Designing a minibinder against a MarR family regulator

Our target was a DNA-binding transcriptional regulator of the MarR family, from Veillonellaceae. The site was mostly helical, with a hydrophobic patch and a polar stretch rich in basic side chains.

The target sequence, possibly a single domain of the protein: MEKTPFLNPSDFLEDEAFLISFNIALICQRICDMQTKILKKYDLTPRQSLVLAYLRNHPEDKITQKILEDKMHLSNPTVTVIVRSMIGKGLIAKEKDTEDRRKYILHMTEKGKAAFNNGRGESRAADDLAYEGLSREDIDYLKSIMRRIMDNLIAEEKK

The starting binder, 65 residues long: SLSEELLEKLKDIVEEIVENSKSEKIKDFAIDKYQKTLDFVDENDDEDDIQEVIERAIFLLSFLL

Computed backbone of the complex, before any changes:
């Protein structure tokens, strides 16, 4: 079985804008696949790592499952799967809110804190590999182009 | 289950690409991505990871419709 190829521009000469957009998506996909592989060594998924990051950054807040749904833009069934997996792995715990007994508050465990810290460095390394050999000028130019594209999309959304 | 629904959607997308694309390279890419996604599902037990990988495949291949 052939390995998944990068789509070569010469194979699709017809639509430069489509080719650019698809290759952005393909690059993103390959980075995400690397992050999945790296994080698996620490018994984490990319979404679980994001939940842990959110909890770490909001230590004084009462974080419910509903808040995760809103912040991650995910449906209730999807977040339920994520939270159940994380509780089963011992990464987070639920406890009832003393002020509103209908709510459950999510907290990082010590295992969750350790898993997040251990995985963070290697997860960033996948991005570093993707940009290896690019100069500072290359990166700054890329950022400027991406900012311009994002500004165009935001402006269109407001019409 | 949500994973089964997502796999069915992915399969439908791949079948449509195979039926409608004029590029054998695009067809081969879609088939290869589908097979790799099935392999991941078979090799992994974490439903969150499984769903995320299937969703990424759906997103990517939707460009080719």
């Amino acid at each position: 079985m052939e390995k998944t190829p990068f789509l070569n521009p010469s194979d699709f000469l017809e639509d430069e804008a489509f080719l650019i957009s698809f290759n952005i998506a393909l690059i993103c996909q390959r980075i995400c696949d690397m992050q999945t592989k790296i994080l698996k060594k620490y018994d984490l998924t990319p979404r679980q790592s994001l939940v842990l990051a959110y909890l770490r950054n909001h230590p004084e807040d009462k974080i419910t499952q509903k808040i995760l749904e809103d912040k991650m833009h995910l449906s209730n069934p999807t977040v339920t799967v994520i939270v159940r997996s994380m509780i089963g792995k011992g990464l987070i715990a639920k406890e009832k809110d003393t002020e509103d007994r209908r709510k459950y508050i999510l907290h990082m465990t010590e295992k969750g804190k350790a898993a997040f810290n251990n995985g963070r460095g290697e997860s960033r390394a996948a991005d570093d590999l993707a940009y290896e050999g690019l100069s500072r000028e290359d990166i700054d130019y890329l950022k400027s182009i991406m900012r311009r594209i994002m500004d165009n999309l935001i402006a269109e959304e407001k019409k | 289950s949500l994973s089964e629904e997502l796999l069915e959607k992915l399969k439908d997308i791949v079948e449509e690409i195979v039926e409608n694309s004029k590029s054998e390279k695009i067809k081969d890419f879609a088939i290869d991505k589908y097979q790799k996604t099935l392999d991941f599902v078979d090799e992994n037990d974490d439903e969150d990871d499984i769903q995320e990988v299937i969703e990424r495949a759906i997103f990517l291949l939707s460009f080719l419709l």

All the structures and outcomes here came from computation, and none was measured in an experiment.

At the start, binder F29, L60, F63 and L64 gathered around target F22. Binder R56 paired with target D33, while binder D46, D48, E52 and E55 formed salt bridges with target K89 or R47. A script chose the substitutions, and each variant was built on and compared with the best design so far, the incumbent.

In this model, K36E, D49A and Q51V appeared to leave the binder better at binding the target. Position 36, in the binder's second helix, gave up a hydrogen bond to target T4. In the third helix, the smaller side chains at 49 and 51 now only grazed target T45 and V81. Meanwhile, binder L2 settled against target V81, and binder E55 gained a hydrogen bond to target T78, so the benefit may have come from a small change in seating. This variant became the incumbent.

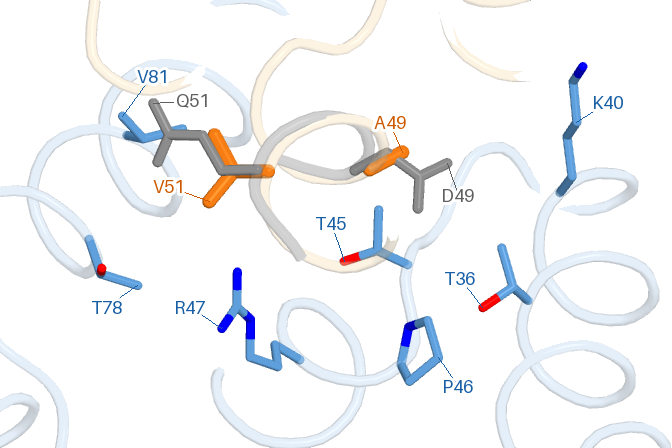
D49A and Q51V near target T45, R47 and V81, with old side chains gray, new ones orange and target residues blue. These views use one predicted model apiece and draw its polar contacts as dashes; only those that persist from model to model count as bonds in the text.

The F29M, E55W, R56K and F63V variant was predicted to bind far worse, and it could not be placed reliably on the target. Both of the replaced phenylalanines had rested on target F22, while binder E55 and R56 had paired with target R47 and D33. Disturbing aromatic packing and charge pairing together was probably too much, and the incumbent stayed.

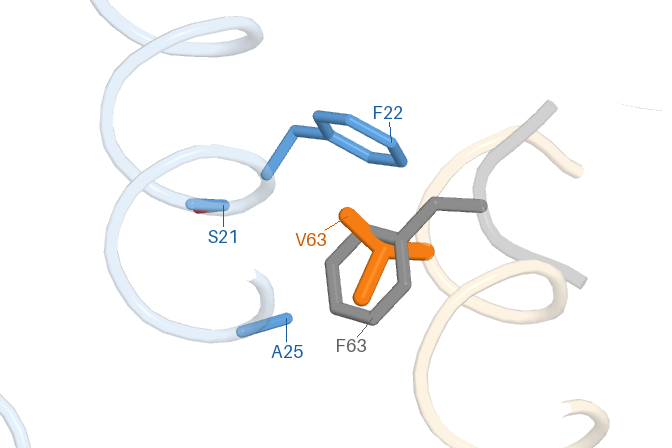
F63V beside target S21, F22 and A25.

With E52D and L65F, affinity was expected to stay about where it was. The shorter aspartate still touched target R47 but lost the salt bridge and the contact with target P46. Binder position 65, at the chain's end, made no lasting contact either way. A new backbone hydrogen bond between binder D48 and target R47 may have offset the losses. Neither substitution was kept.

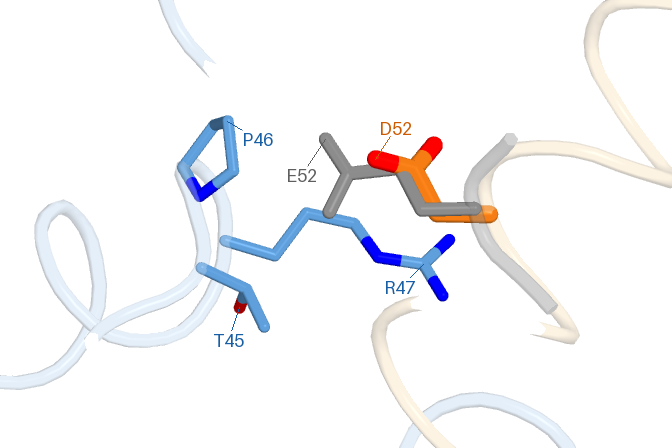
E52D beside target T45, P46 and R47.

Put simply, V51A, E52Q, L60R and L64E made the modelled binder stick far less tightly. No trustworthy complex emerged, and the set was dropped. Binder L60 had nestled among target F22, A25, L26 and Q29, with binder L64 also on F22. Putting charges against that largely greasy surface was a likely cause, since burying a charge means stripping away its water.

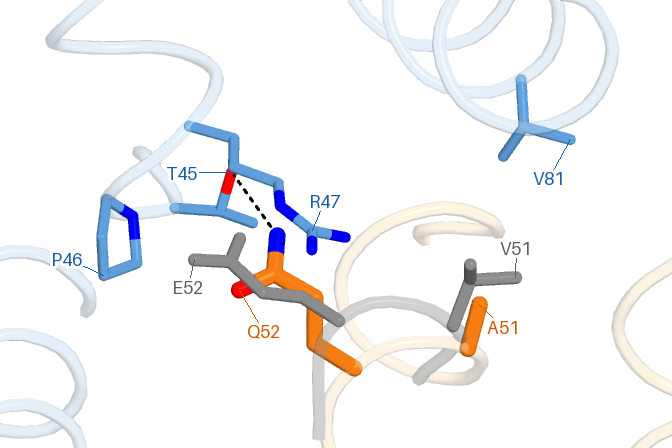
E52Q and V51A near target P46, R47 and V81.

D48F, E55R and F63E appeared, in the model, to leave the binder far worse at binding, with its placement uncertain. Binder D48 had hydrogen-bonded to target T45 and Q48 and paired with target R47, none of which a phenylalanine side chain can do. E55R reversed another charge facing that arginine, and F63E put an acid where a ring had met the hydrophobic patch. Any of these could have hurt, and none was kept.

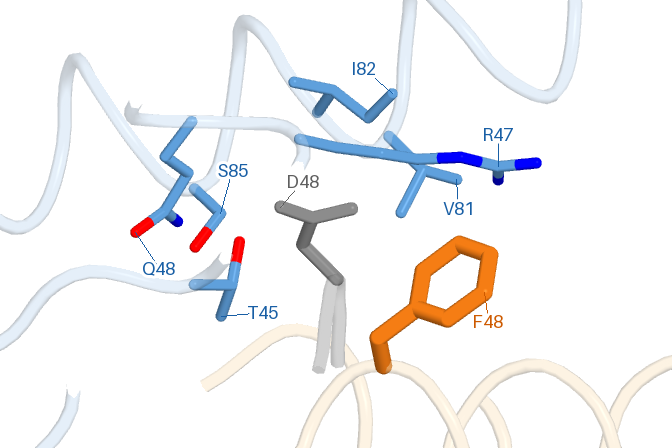
D48F among target T45, R47, Q48 and I82.

The D46Q, E47V and R56K variant was computed to bind far worse, without a dependable bound structure, and was set aside. In the loop before the third helix, binder D46 had hydrogen-bonded to target Q48 and S85 and paired with target K89. Glutamine lacked the charge for that pairing. E47V removed another acid, next to target V81, and lysine at 56 may have been unable to span target D33 and T36 as arginine had.

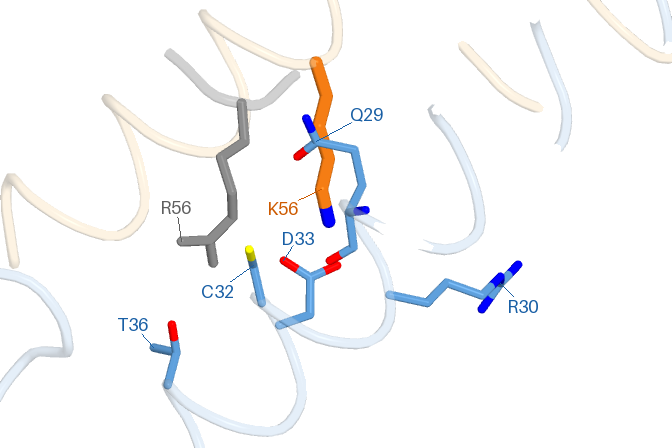
R56K near target Q29, D33 and T36, with the variant laid onto the earlier design's pose.

With I26V, D28N and A49D, predicted affinity decreased. Binder V26 picked up target F12, position 28 stayed off the interface, and the restored D49 leaned on target T45 again. Elsewhere, binder K33 lost its salt bridge to target D33, and binder R56 its hydrogen bond to target T36. Such indirect losses may have outweighed the new contacts. The incumbent remained.

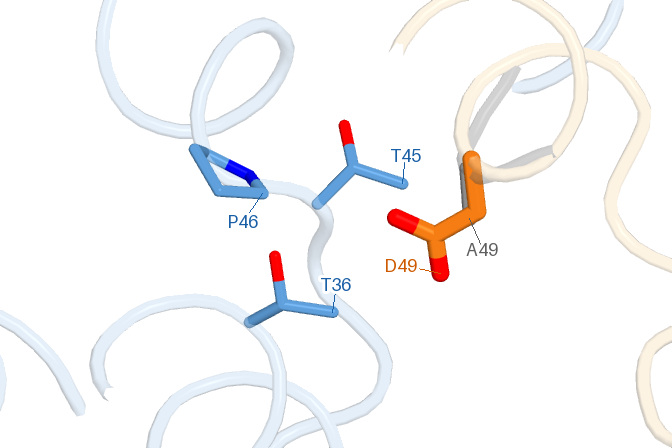
A49D near target T36, T45 and P46.

In short, F29Y, D48F and F59T were predicted to make the binder stick far less tightly, and no convincing arrangement was found. Once again, the aspartate serving target T45, R47 and Q48 was gone, which made it a natural suspect. But tyrosine also added a hydroxyl to a ring that had lain against target F22 and L26, and threonine replaced a ring that had brushed target Q29. The set was discarded.

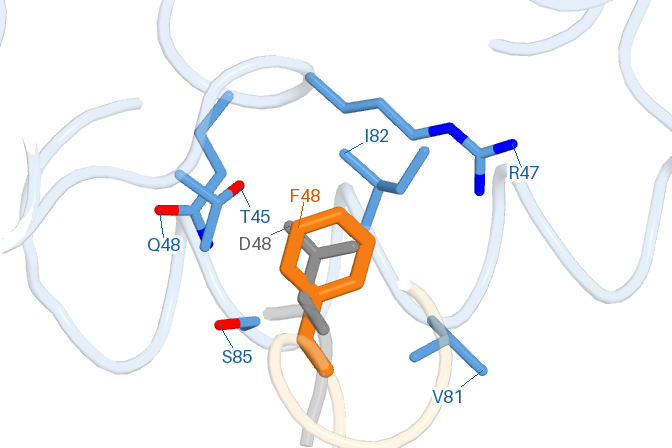
D48F with target T45, R47, Q48 and S85.

In this model, K33Y and N44E appeared to leave the binder far better at binding the target. Binder position 33 traded a salt bridge with target D33 for tyrosine packing against target R30. In the binder's loop, E44 turned a hydrogen bond with target K40 into a salt bridge. Binder E36 and E47 also found partners in target R30 and R84, although binder E52 lost its bridge to target R47. Better matching of the target's positive charges was a plausible explanation. Both substitutions entered the incumbent, their separate contributions unknown.

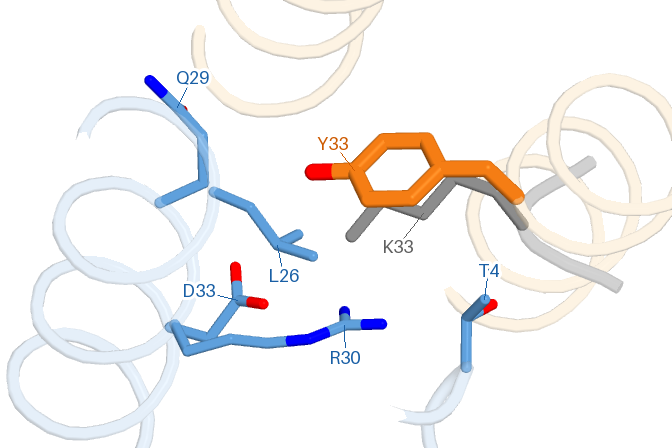
K33Y near target Q29, R30 and D33.

The F29Y, E55Q, R56K and F59L variant was predicted to bind far worse. Binder K56 kept the salt bridge to target D33, but lost arginine's hydrogen bonding to target Q29 and its packing on Q29 and C32, suggesting that charge alone was not enough there. Binder Q55 reduced the salt bridge with target R47 to a hydrogen bond, binder Y29 slipped off target L7 and L26, and binder L59 made no regular contact. Nothing was carried forward.

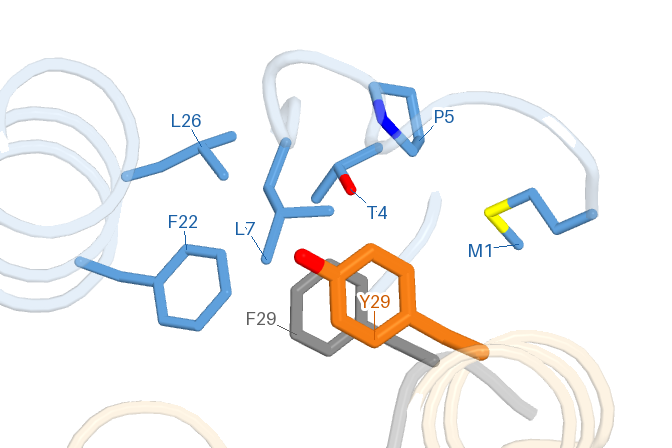
F29Y among target T4, P5, L7, F22 and L26.

With E4K, I26V, D32N and V53K, computed affinity increased. Binder V26 moved from target F12 to A17 and F18. Binder K25 and F29 also reached target F18, and K25 paired with target D15. In the third helix, binder K53 formed a salt bridge with target D33, despite the like charge of target R30 nearby. Binder K4 and N32 had no stable contacts. I26V had earlier been part of a losing set, so any benefit from it may have depended on context. This variant became the incumbent.

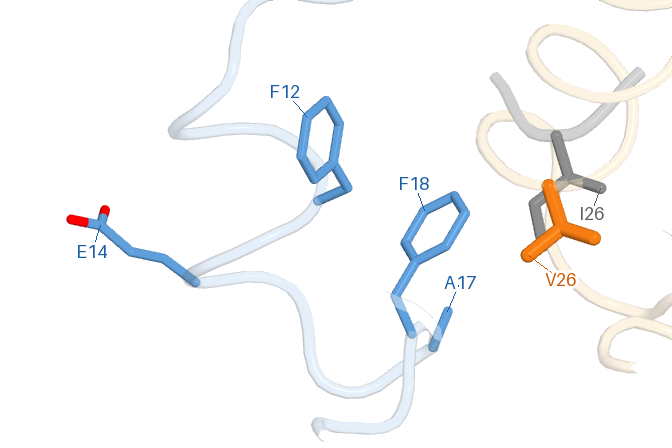
I26V near target F12, A17 and F18.

Put simply, S23Q, N32S and L60V made the modelled binder stick far less tightly. Binder V60 still met target F22 and Q29 but no longer reached A25 and L26, so the shorter side chain probably underfilled the patch. Binder Q23 and S32 made only glancing contacts, and binder K25 let go of target D15 and F18. The incumbent stood.

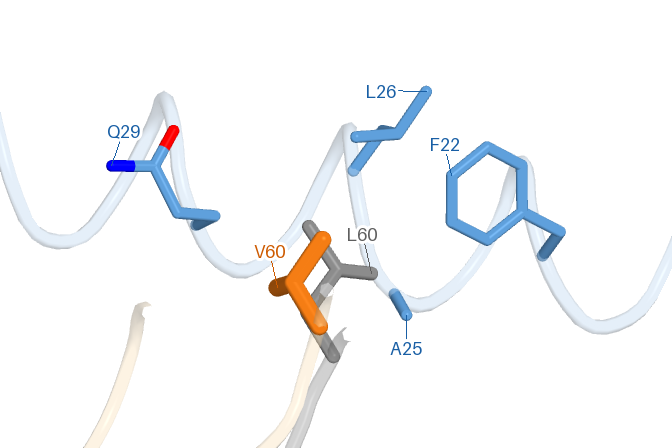
L60V against target F22, A25, L26 and Q29.

V51N, E52Y, R56Y and F59S appeared, in the model, to leave the binder far worse at binding. Along the third helix, N51 loosened from target V81 and S59 fell out of contact. Both tyrosines found packing, but binder Y56 lacked arginine's salt bridge to target D33 and its hydrogen bonding to target Q29. Packing seemed a poor replacement for those polar links, and the set was dropped.

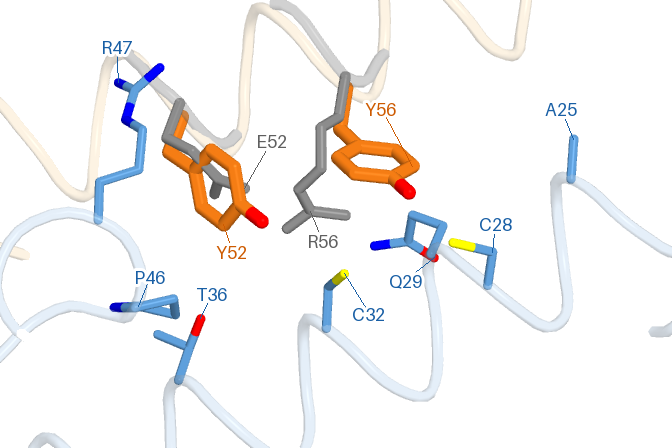
R56Y and E52Y near target Q29, C32, P46 and R47.

The E44L, D46L, E52K and F59L variant was expected to bind far worse, and it gave no reliable complex. The leucines in the binder's loop removed partners of target K40 and K89, while E52K put a positive charge at a position facing target R47. Binder F59 had only skimmed the target, so lost charge complementarity was the likelier cause. The incumbent was unchanged.

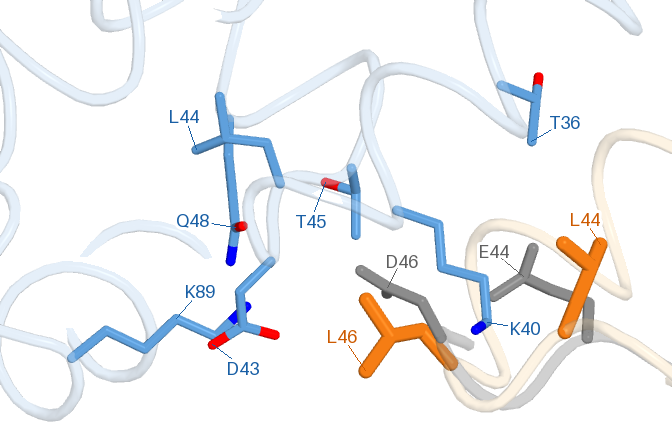
D46L and E44L near target K40, Q48 and K89.

With S23T, N32P, L60W and F63Y, predicted affinity fell sharply. Binder W60 touched the same target residues as leucine had, but binder Y63 lost its hold on target S21, F22 and A25, perhaps through its hydroxyl or crowding by the tryptophan. Binder T23 and P32 made no sustained contact, though proline could have distorted the second helix. None of these was kept.

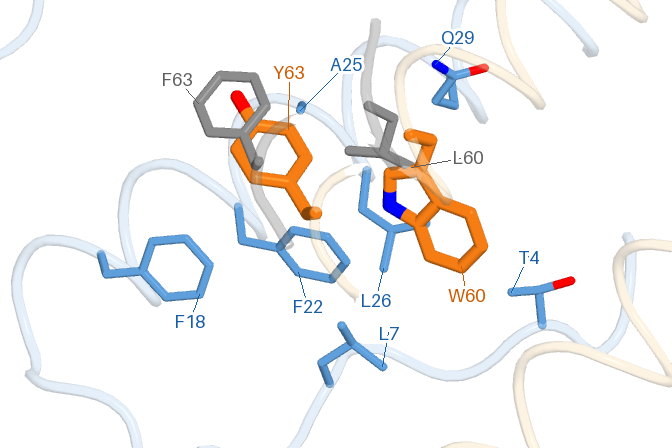
L60W and F63Y near target F22, A25, L26 and Q29.

In plain terms, F40L, E44L and R56Y were predicted to make the binder stick far less tightly. Binder position 40 was peripheral before and after. L44 could not pair with target K40, and neighbouring binder D45 lost its bridge to that lysine too. Binder Y56 retained packing and a backbone hydrogen bond at target Q29, but not the bridge to target D33. The missing charge pairs probably explained the decline, and the incumbent held.

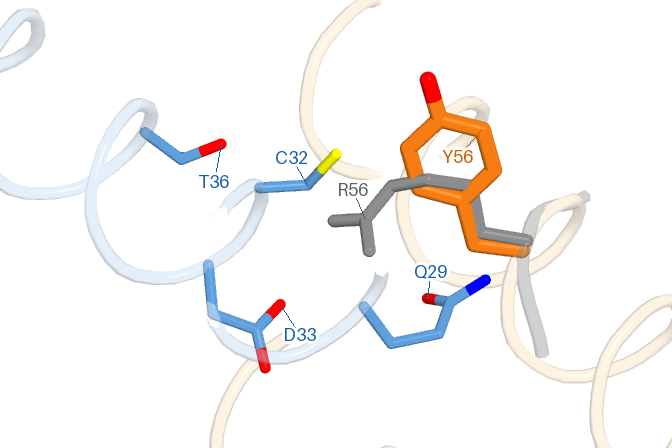
R56Y beside target Q29, C32, D33 and T36.

The best design overall carried E4K, I26V, D32N, K33Y, K36E, N44E, D49A, Q51V and V53K, and it was predicted to bind far better than the start, with a confidently modelled interface.

Its sequence: SLSKELLEKLKDIVEEIVENSKSEKVKDFAINYYQETLDFVDEEDDEDAIVEKIERAIFLLSFLL

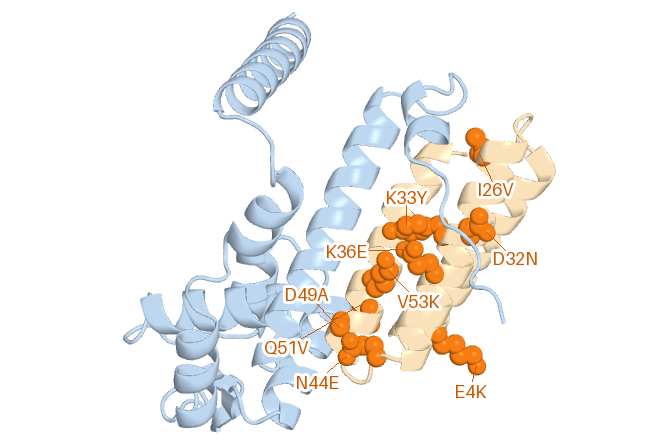
The whole final complex, with the target pale blue, the binder pale orange and side chains that differ from the start as orange spheres.

So what did this target want from a binder? Substitutions always came in groups, so the preferences at single positions remained inferences. Over target F18, F22, A25 and L26, the predictions favored well-fitted nonpolar side chains: phenylalanine at binder positions 29 and 63 and leucine at 60 and 64, with binder K25 and V26 extending onto the target's adjoining loop. In the middle, they favored arginine at binder 56, engaging target Q29, C32 and D33, with binder K53 sharing that aspartate. Elsewhere they favored acids: binder E36 for target R30, E44 and D45 for target K40, D46 for target K89, E47 for target R84, and D48 and E55 for target R47. They disfavored sets that removed or reversed those acids, replaced binder R56 with lysine or tyrosine, resized binder L60, or brought charges or hydroxyls onto the hydrophobic patch.